# Mutating a nanobody against a bacterial GTP pyrophosphokinase family protein

The target was a GTP pyrophosphokinase family protein from bacteria.

Target sequence: MENTMKNYEDVDSWKTIMFLYNSALKEVGTKLEILNDEFQHVHKYNPIEHIKTRIKTPESIVKKLRRYGYEISIENMVKYINDIAGVRLICSFTSDIYRLAEMIGNQSDLKVLSIKDYIKNPKESGYKSYHMLVSVPIFLSDSVVDTKVEIQIRTIAMDFWASLEHKIYYKFEGDAPDYISRDLRECAEMVSTLDEKMLSLNEAIQECLEKQEELNMSTKTKESNRQDQRVLQGLD

Starting nanobody, numbered sequentially along the chain: QVQLVESGGGLVQPGRSLRLSCAASGYTGLFILSAWYRQAPGKQRELVASILIFGSTNYADSVKGRFTISRDNGKNTVYLQMNSLKPEDTAVYYCNVDGGSYWGQGTQVTVSS

Co-folded model of the target and the binder:
């Protein structure tokens, strides 16, 4: 790794650029943790399940550049590799993905560079996720440097599929047999069906709670000391 | 959104020089990678020169020794000094940062006798 970087670029330049990506990741990670804290303490419903951060290793960067057919250089890394600093935002329901994406897009110090909606337009493999590429200002001692971060927003089920697909192909060399790819796409459709069903159930319960509240208000009587049997917290 | 404004193009005779400027306006920080591209009519956009935030540069073979990319961090501006211009350098020149998808209107450079 270090010898490869020495052969192509100044090692100090590479280390400094990776520092910038790490700093951007910290900034975005902290912003999302604050949003999670706000949902947890101020709102009735928290759409966020997990926030995971990751810096792409030099080996993975080189592999991705070669797969794309680019020469190994810091210029090409910065230009073509958008997921050097990556954040995975795991949420409960598919509708939460779009709510979180809008809220992130409204953050005044983040600039949305691109959006790829793989929920609406899944990858050929069956992969589903919502990708936001953002530019983050990193305030250093004497300068401000804008740095890219990729935010991937997924449901729990989408993350389940993506993580297991990765493990299935972990040590496989060459092209996978067609039946493996086909069966993984079938699993992706099962995941989509599950997410749709779970969202429908959540909406149905919310409608039931609204009707129950309307009924309780319309049946206001002195003997109405009935305990409220509804507890929304901890729906898991 | 970052607003990048290219300027400094024009019509010049072969062998002459031009200096292009790319100013980042509005709220912006510095960029890790700044680059000049050019596109001649009917051709694909091609990289001309790039500069990393720490000064490392790269040039297309067709412009090496004639063109110089530089930056002024205080003005948040990137320059392309184009010397010994040839008719083959005729194109619209664009600046781009970090491989982004935003492309301004560019600045026309025409080299003809």
């Amino acid at each position: 790794m270090e010898n490869t970087m020495k052969n192509y670029e100044d090692v100090d330049s590479w280390k400094t650029i990776m520092f910038l990506y790490n700093s951007a990741l910290k900034e975005v990670g902290t912003k999302l943790e604050i949003l999670n804290d706000e949902f947890q303490h101020v709102h009735k419903y928290n759409p966020i399940e997990h926030i995971k951060t990751r810096i792409k290793t030099p080996e993975s960067i080189v592999k991705k550049l070669r797969r794309y057919g680019y020469e190994i250089s810091i210029e090409n890394m910065v230009k073509y590799i958008n997921d050097i600093a990556g954040v995975r935002l795991i949420c409960s329901f598919t509708s939460d993905i779009y709510r979180l994406a809008e809220m992130i897009g409204n953050q005044s110090d983040l600039k949305v560079l691109s959006i790829k909606d793989y929920i609406k337009n899944p990858k050929e493999s069956g992969y589903k996720s919502y990708h936001m590429l953002v530019s983050v200002p990193i305030f250093l001692s004497d300068s401000v440097v804008d740095t890219k971060v990729e935010i991937q927003i997924r449901t729990i089920a989408m993350d389940f599929w993506a993580s297991l697909e990765h493990k299935i192909y972990y040590k496989f060399e060459g092209d996978a047999p067609d039946y493996i790819s086909r069966d993984l796409r079938e699993c992706a459709e099962m995941v989509s069906t599950l997410d749709e069903k779970m969202l429908s159930l959540n909406e149905a319960i919310q409608e039931c709670l609204e009707k129950q509240e309307e009924l309780n208000m319309s049946t206001k009587t002195k003997e109405s000391n009935r305990q409220d049997q509804r507890v929304l917290q901890g729906l898991d | 959104q970052v607003q990048l404004v290219e300027s400094g193009g024009g019509l010049v005779q072969p062998g002459r020089s031009l200096r292009l400027s790319c100013a980042a306006s509005g709220y912006t920080g510095l960029f890790i990678l700044s680059a000049w591209y050019r596109q001649a009519p009917g051709k694909q956009r091609e990289l001309v020169a790039s500069i990393l935030i720490f000064g490392s540069t790269n040039y297309a073979d067709s412009v090496k020794g004639r063109f110089t990319i530089s930056r002024d961090n205080g003005k948040n501006t990137v320059y392309l000094q184009m010397n010994s211009l040839k008719p083959e350098d005729t194109a619209v020149y664009y600046c781009n940062v970090d491989g982004g998808s935003y492309w301004g209107q560019g600045t026309q450079v025409t080299v003809s006798s």

All structures and outcomes described here were computed predictions, and none was measured in the laboratory.

## 1. Candidate S56L

With S56L in CDR2, predicted binding to the target stayed about level. The binder's Ser56 had only grazed target Glu75, and leucine made similarly faint contact with target Glu9. Binder Ser50 and Asn58 gained hydrogen bonds to Glu75, without evident benefit. Position 56 seemed too peripheral for a hydrophobic side chain to help, and the starting design remained the running best.

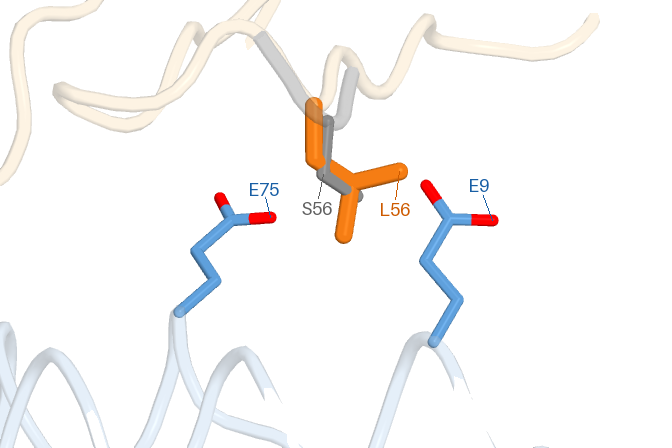
S56L is shown near target Glu9 and Glu75, with the old side chain in gray, the new one in orange and the target's residues in blue. Throughout, dashed lines are the polar contacts of just the one model drawn; the text counts only contacts that most of the models share.

## 2. Candidate I53F

When I53F was made in CDR2, binding was predicted to be poorer. Ile53 had rested against Val145 on a target strand. Phenylalanine kept that contact and also reached the target's helical residues Thr16, Ile17 and Leu20. The added contacts did not explain the decline, although the rigid ring may have been awkward to accommodate between strand and helix. Isoleucine was retained.

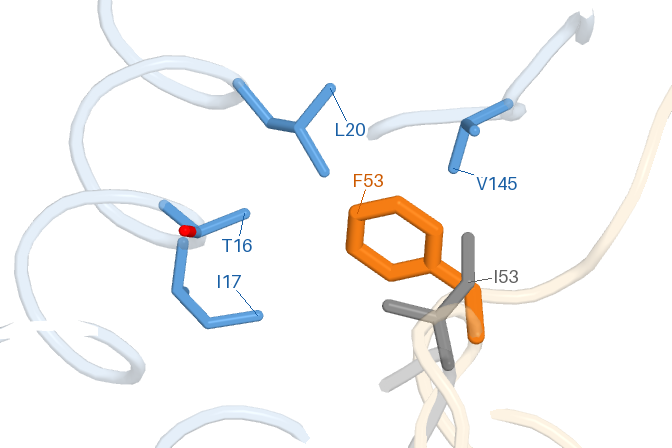
I53F is shown with target Thr16, Ile17, Leu20 and Val145.

## 3. Candidate G29P

Modelled engagement of the target by the CDR1 variant G29P was essentially unchanged. Gly29 had scarcely reached target Val144 and Asp146, whereas the proline ring lay against both. The loop apparently tolerated a more constrained backbone, but nonpolar contact here brought no clear advantage. The mutation was not carried forward.

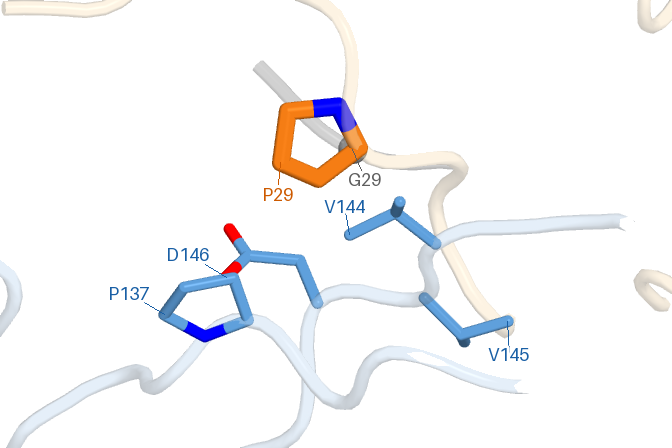
G29P is shown beside target Pro137, Val144, Val145 and Asp146.

## 4. Candidate S50R

The CDR2 mutation S50R was predicted to be strongly destabilizing for binding. Ser50 had made glancing contact with target Glu75, so arginine might have seemed well placed for a salt bridge. Instead, the variant could not be placed reliably on the target. With no dependable contacts to inspect, the cause was uncertain, though there may have been too little room for so long a side chain. Serine stayed.

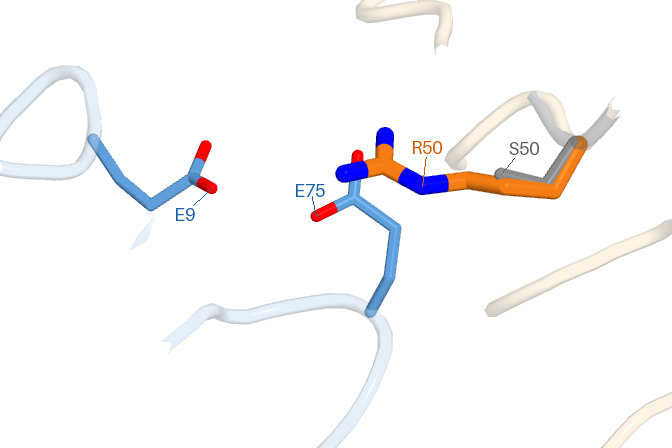
The S50R variant is laid onto the earlier design's pose, with target Glu9 and Glu75 drawn.

## 5. Candidate L33D

Adding L33D to CDR1 was expected to make binding much weaker. Leu33 had nestled against Glu75, Val78 and Lys79 on a target helix, and the aspartate variant yielded no trustworthy bound structure. Leucine can pack against both valine and the hydrocarbon stems of charged residues. Aspartate probably gave up that packing while bringing a negative charge close to Glu75. The mutation was discarded.

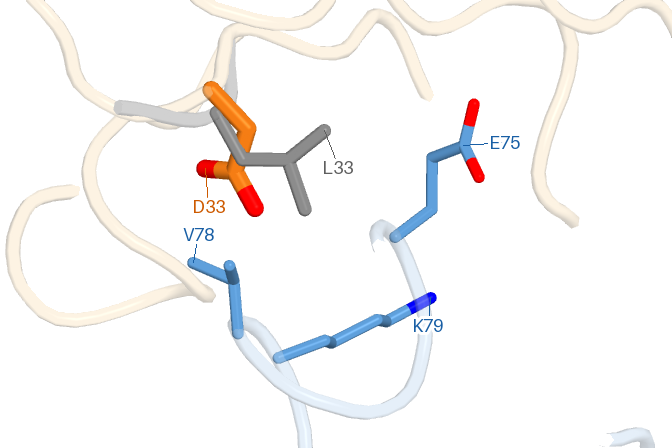
The L33D variant is overlaid on the earlier design's pose beside target Glu75, Val78 and Lys79.

## 6. Candidate G29N

Given G29N in CDR1, the variant was expected to surpass the running best in binding the target. Where glycine had merely brushed target Val144 and Asp146, asparagine packed against both and donated a hydrogen bond to Asp146. Elsewhere, binder Tyr27 gained a hydrogen bond to target Lys111, and binder Ser101 settled against target Leu113.

Proline had supplied similar packing without benefit, which suggested that the polar amide, perhaps together with these nearby adjustments, made the difference. G29N was carried forward into the new running best.

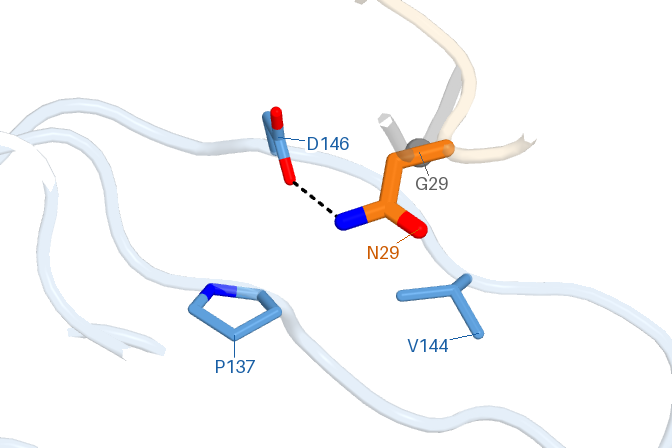
G29N is shown with target Pro137, Val144 and Asp146.

## 7. Candidate N29Y

With N29Y at the same position, predicted binding dropped sharply. Tyrosine still lay against target Val144 and Asp146, but the hydrogen bond to Asp146 disappeared. Binder Tyr27 also lost its hydrogen bond and packing with target Lys111. The large ring probably disturbed its neighbor while failing to replace the amide's polar contact. Asn29 was kept.

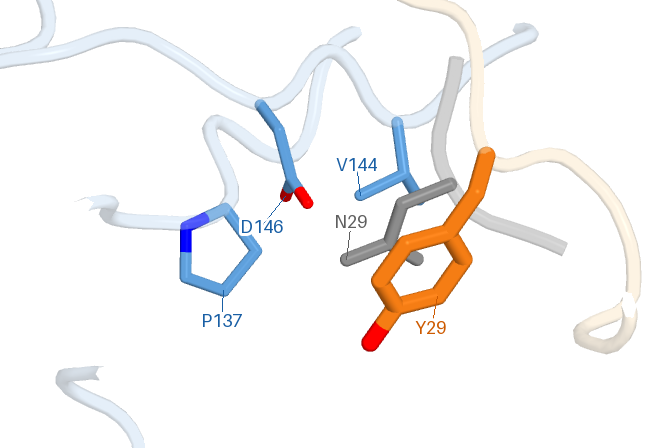
N29Y is shown beside target Pro137, Val144 and Asp146.

## 8. Candidate I32R

When I32R was made in CDR1, binding was predicted to be far poorer. Ile32 had occupied a largely hydrophobic patch formed by the target's helical residues Ile17, Leu20 and Val78 and its strand residue Thr147. No reliable binding arrangement emerged for the variant. Burying a long, charged side chain there would probably have cost both shape complementarity and hydration, and isoleucine was retained.

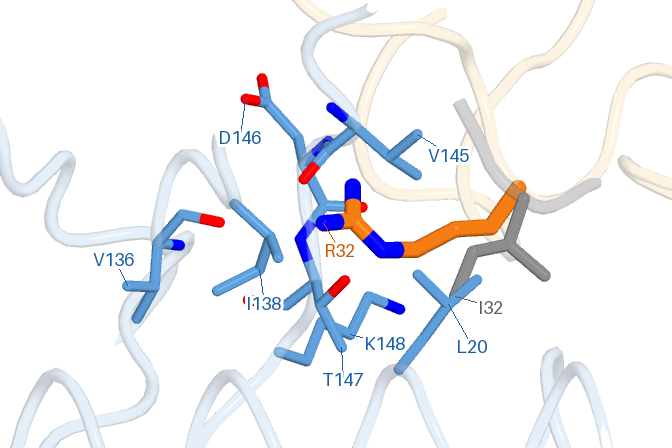
The I32R variant is laid onto the earlier design's pose among target Leu20, Val136, Ile138, Val145, Asp146, Thr147 and Lys148.

## 9. Candidate L52K

Modelled engagement of the target by the CDR2 variant L52K waned severely. Leu52 had made hydrophobic contact with target Ile74, and with lysine the nanobody's position on the target became uncertain. Although target Glu75 offered an opposite charge nearby, the result suggested that nonpolar packing mattered more at this site. The running best was unchanged.

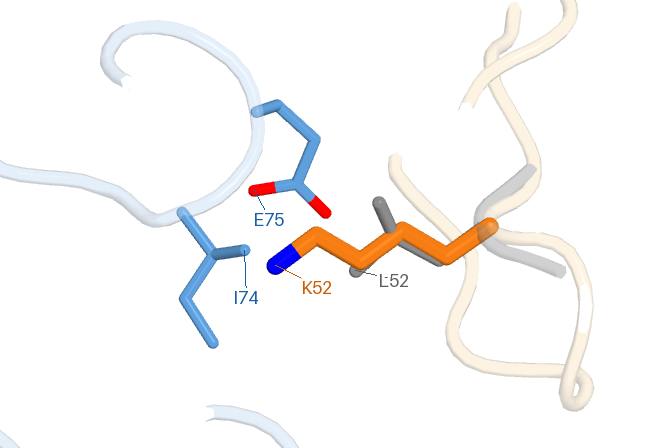
The L52K variant is superimposed on the earlier design's pose near target Ile74 and Glu75.

## 10. Candidate L30T

For L30T in CDR1, the computed verdict was a loss of binding stability. The backbone of Leu30 had hydrogen-bonded to the backbones of target Val144 and Asp146, much as adjacent strands pair. Threonine kept only the link to Val144, and the nanobody shifted.

In the new position, binder Ile32 exchanged target Val78 for Val145, while binder Leu47 packed against target Glu75 and binder Ser50 hydrogen-bonded to it. Binder Tyr27 lost its hold on target Lys111. The gains apparently did not offset the losses, and leucine stayed.

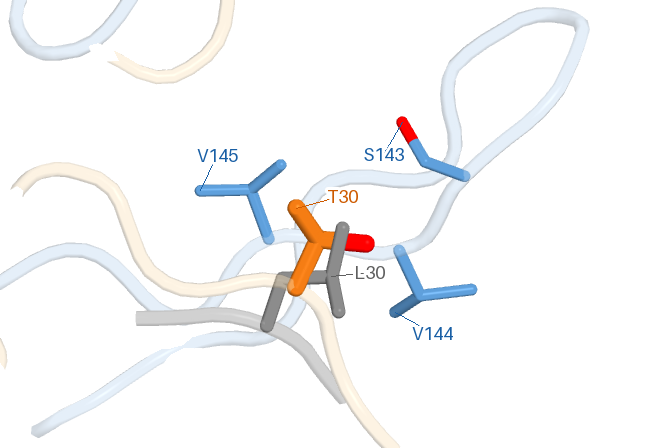
L30T is shown with target Ser143, Val144 and Val145.

## 11. Candidate L30V

Adding L30V to the binder was expected to make binding weaker. Valine touched the target's loop residue Ser143 and kept the backbone hydrogen bond to target Val144, but lost that to Asp146. The nanobody shifted, with the same gains and losses elsewhere as for threonine. Because valine is nonpolar, threonine's hydroxyl was unlikely to have been the main problem, and their shared departure from leucine's shape was a likelier cause. The mutation was set aside.

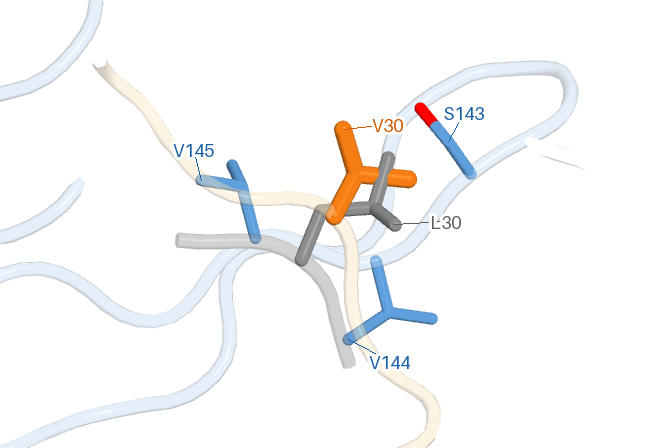
L30V is shown beside target Ser143, Val144 and Val145.

## 12. Candidate F54L

Given F54L in CDR2, the variant was expected to fall short of the running best in binding the target. Phe54 had leaned on target Ile17, whereas leucine met the adjacent Thr16 on the same helix. One packing contact thus replaced another, with no polar interaction added. This exchange did not clearly account for the decline, and the mutation was not adopted.

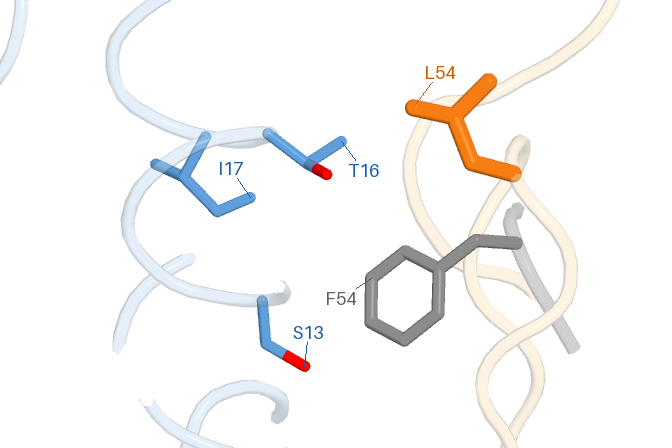
F54L is shown with target Ser13, Thr16 and Ile17.

## 13. Candidate L30N

With L30N in CDR1, predicted binding dropped. Asparagine preserved the backbone pairing with target Val144 and Asp146, added a hydrogen bond to the Val144 backbone and packed against target Val145. However, binder Tyr27 lost its contacts with target Lys111, and binder Ser101 left target Leu113.

Intact backbone pairing was therefore not sufficient. Every replacement of Leu30 had separated Tyr27 from Lys111, suggesting that leucine helped to hold CDR1 in shape. It was retained.

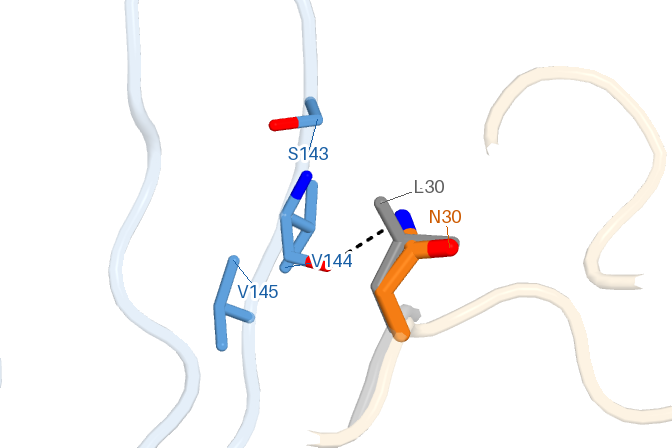
L30N is shown near target Ser143, Val144 and Val145.

## 14. Candidate G100L

When G100L was made in CDR3, binding was predicted to be better. Gly100 had made no consistent contact with the target, but leucine reached Leu113 on a target strand, taking over from binder Ser101. Binder Phe31 and Leu33 also gained packing against target Asp146 and Lys79, respectively. Bringing the leucines together plausibly shielded nonpolar surface from water. G100L joined G29N in the running best.

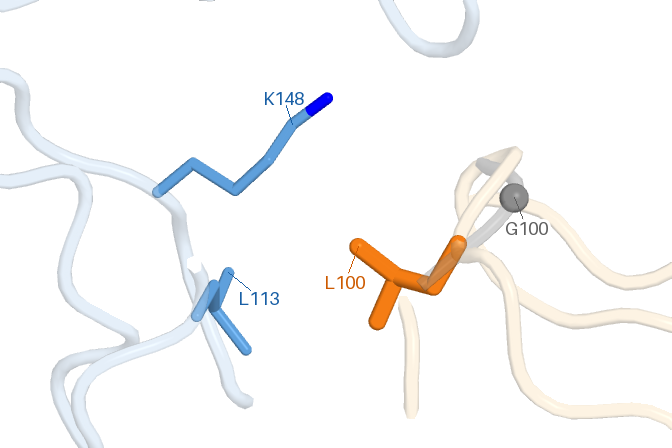
G100L is shown with target Leu113 and Lys148.

## 15. Candidate L100E

Modelled engagement of the target by the L100E variant waned. Glutamate gave up the packing against target Leu113 and only skimmed target Tyr80, forming no salt bridge with the target's nearby Lys148. This supported the inference that position 100 contributed through hydrophobic contact, and Leu100 was kept.

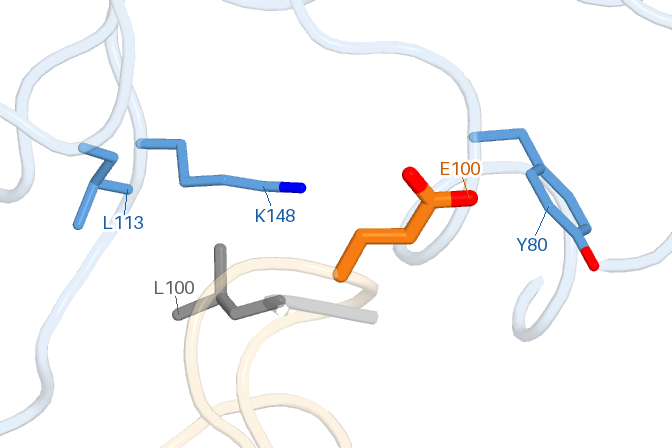
L100E is shown with target Tyr80, Leu113 and Lys148.

## 16. Candidate F54T

The CDR2 mutation F54T was predicted to be stabilizing for binding. In the running best, Phe54 had lain against target Thr16 and Leu20. Threonine gave up Leu20, packed against target Ser13 and Thr16, and formed a hydrogen bond to Ser13. Since leucine had fared worse than phenylalanine, albeit in an earlier background, the hydroxyl seemed a better explanation than smaller size alone. F54T was carried forward with G29N and G100L.

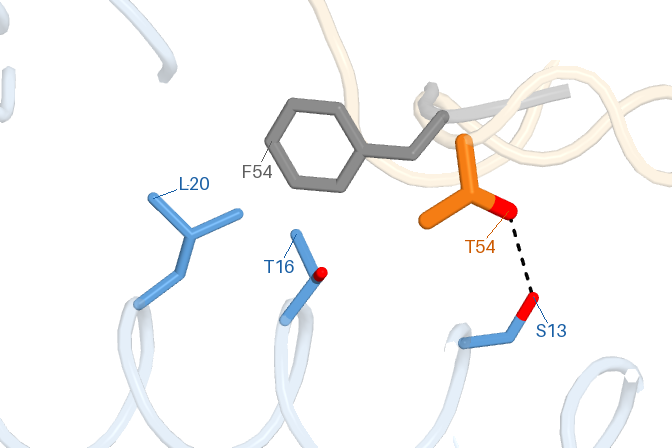
F54T is shown beside target Ser13, Thr16 and Leu20.

## 17. Candidate F31R

Adding F31R to CDR1 was expected to make binding weaker. Phe31 had packed against target Asp146, and arginine kept that contact while adding a salt bridge. It also brought its positive charge close to target Lys111, which lost its hydrogen bond with binder Tyr27. These costs probably outweighed both the salt bridge and new packing between binder Leu30 and target Val145. Phenylalanine stayed.

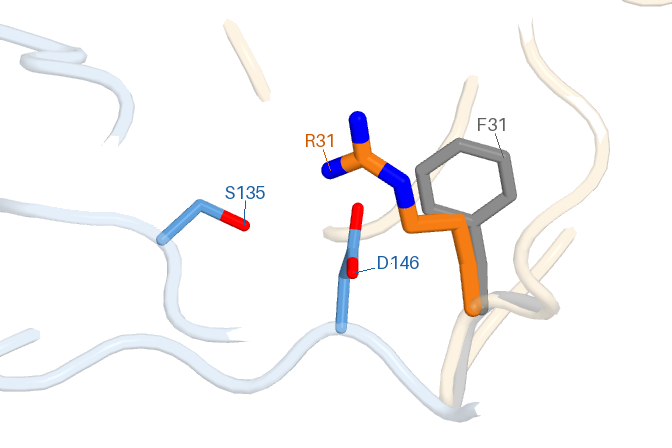
F31R is shown with target Ser135 and Asp146.

## The final design and what the predictions favored

The best design overall combined G29N, F54T and G100L. It was predicted to bind far better than the starting nanobody, and its interface was modelled with confidence.

Final sequence: QVQLVESGGGLVQPGRSLRLSCAASGYTNLFILSAWYRQAPGKQRELVASILITGSTNYADSVKGRFTISRDNGKNTVYLQMNSLKPEDTAVYYCNVDGLSYWGQGTQVTVSS

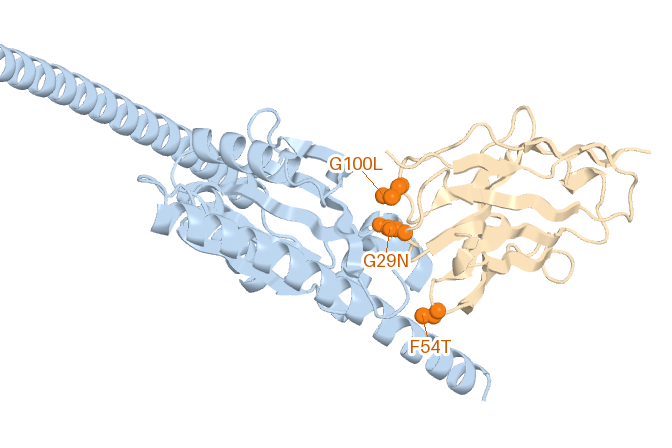
The whole final complex is shown with the target in pale blue, the binder in pale orange and the side chains introduced by G29N, F54T and G100L as orange spheres.

The predictions favored a binder whose CDR1 ran along the target strand from Val144 to Asp146. Binder Leu30 supplied the backbone pairing, a compact amide at position 29 hydrogen-bonded to Asp146, and Phe31 packed against the same residue. Further hydrogen bonds joined binder Tyr27 to target Lys111 and Asp146, binder Tyr37 to target Lys79, and binder Asp98 to target Lys148 through a backbone contact, although none of these binder positions was varied.

Beside this polar network, the models preferred aliphatic side chains. Binder Ile32, Leu33 and Leu52 covered the target's helical surface around Ile17, Leu20, Ile74 and Val78, while binder Ile53 met target Val145 and binder Leu100 met target Leu113. At position 54, a small hydroxyl-bearing residue that reached target Ser13 did best.

The predictions argued against the charged residues tried at binder positions 32, 33, 52 and 100, against arginine at 31 or 50, against aromatic rings at 29 or 53, and against the replacements tried for Leu30. Extra contacts or a nearby opposite charge were not enough in themselves, and the favored mutations were those that suited the local surface while leaving the CDR1 network intact.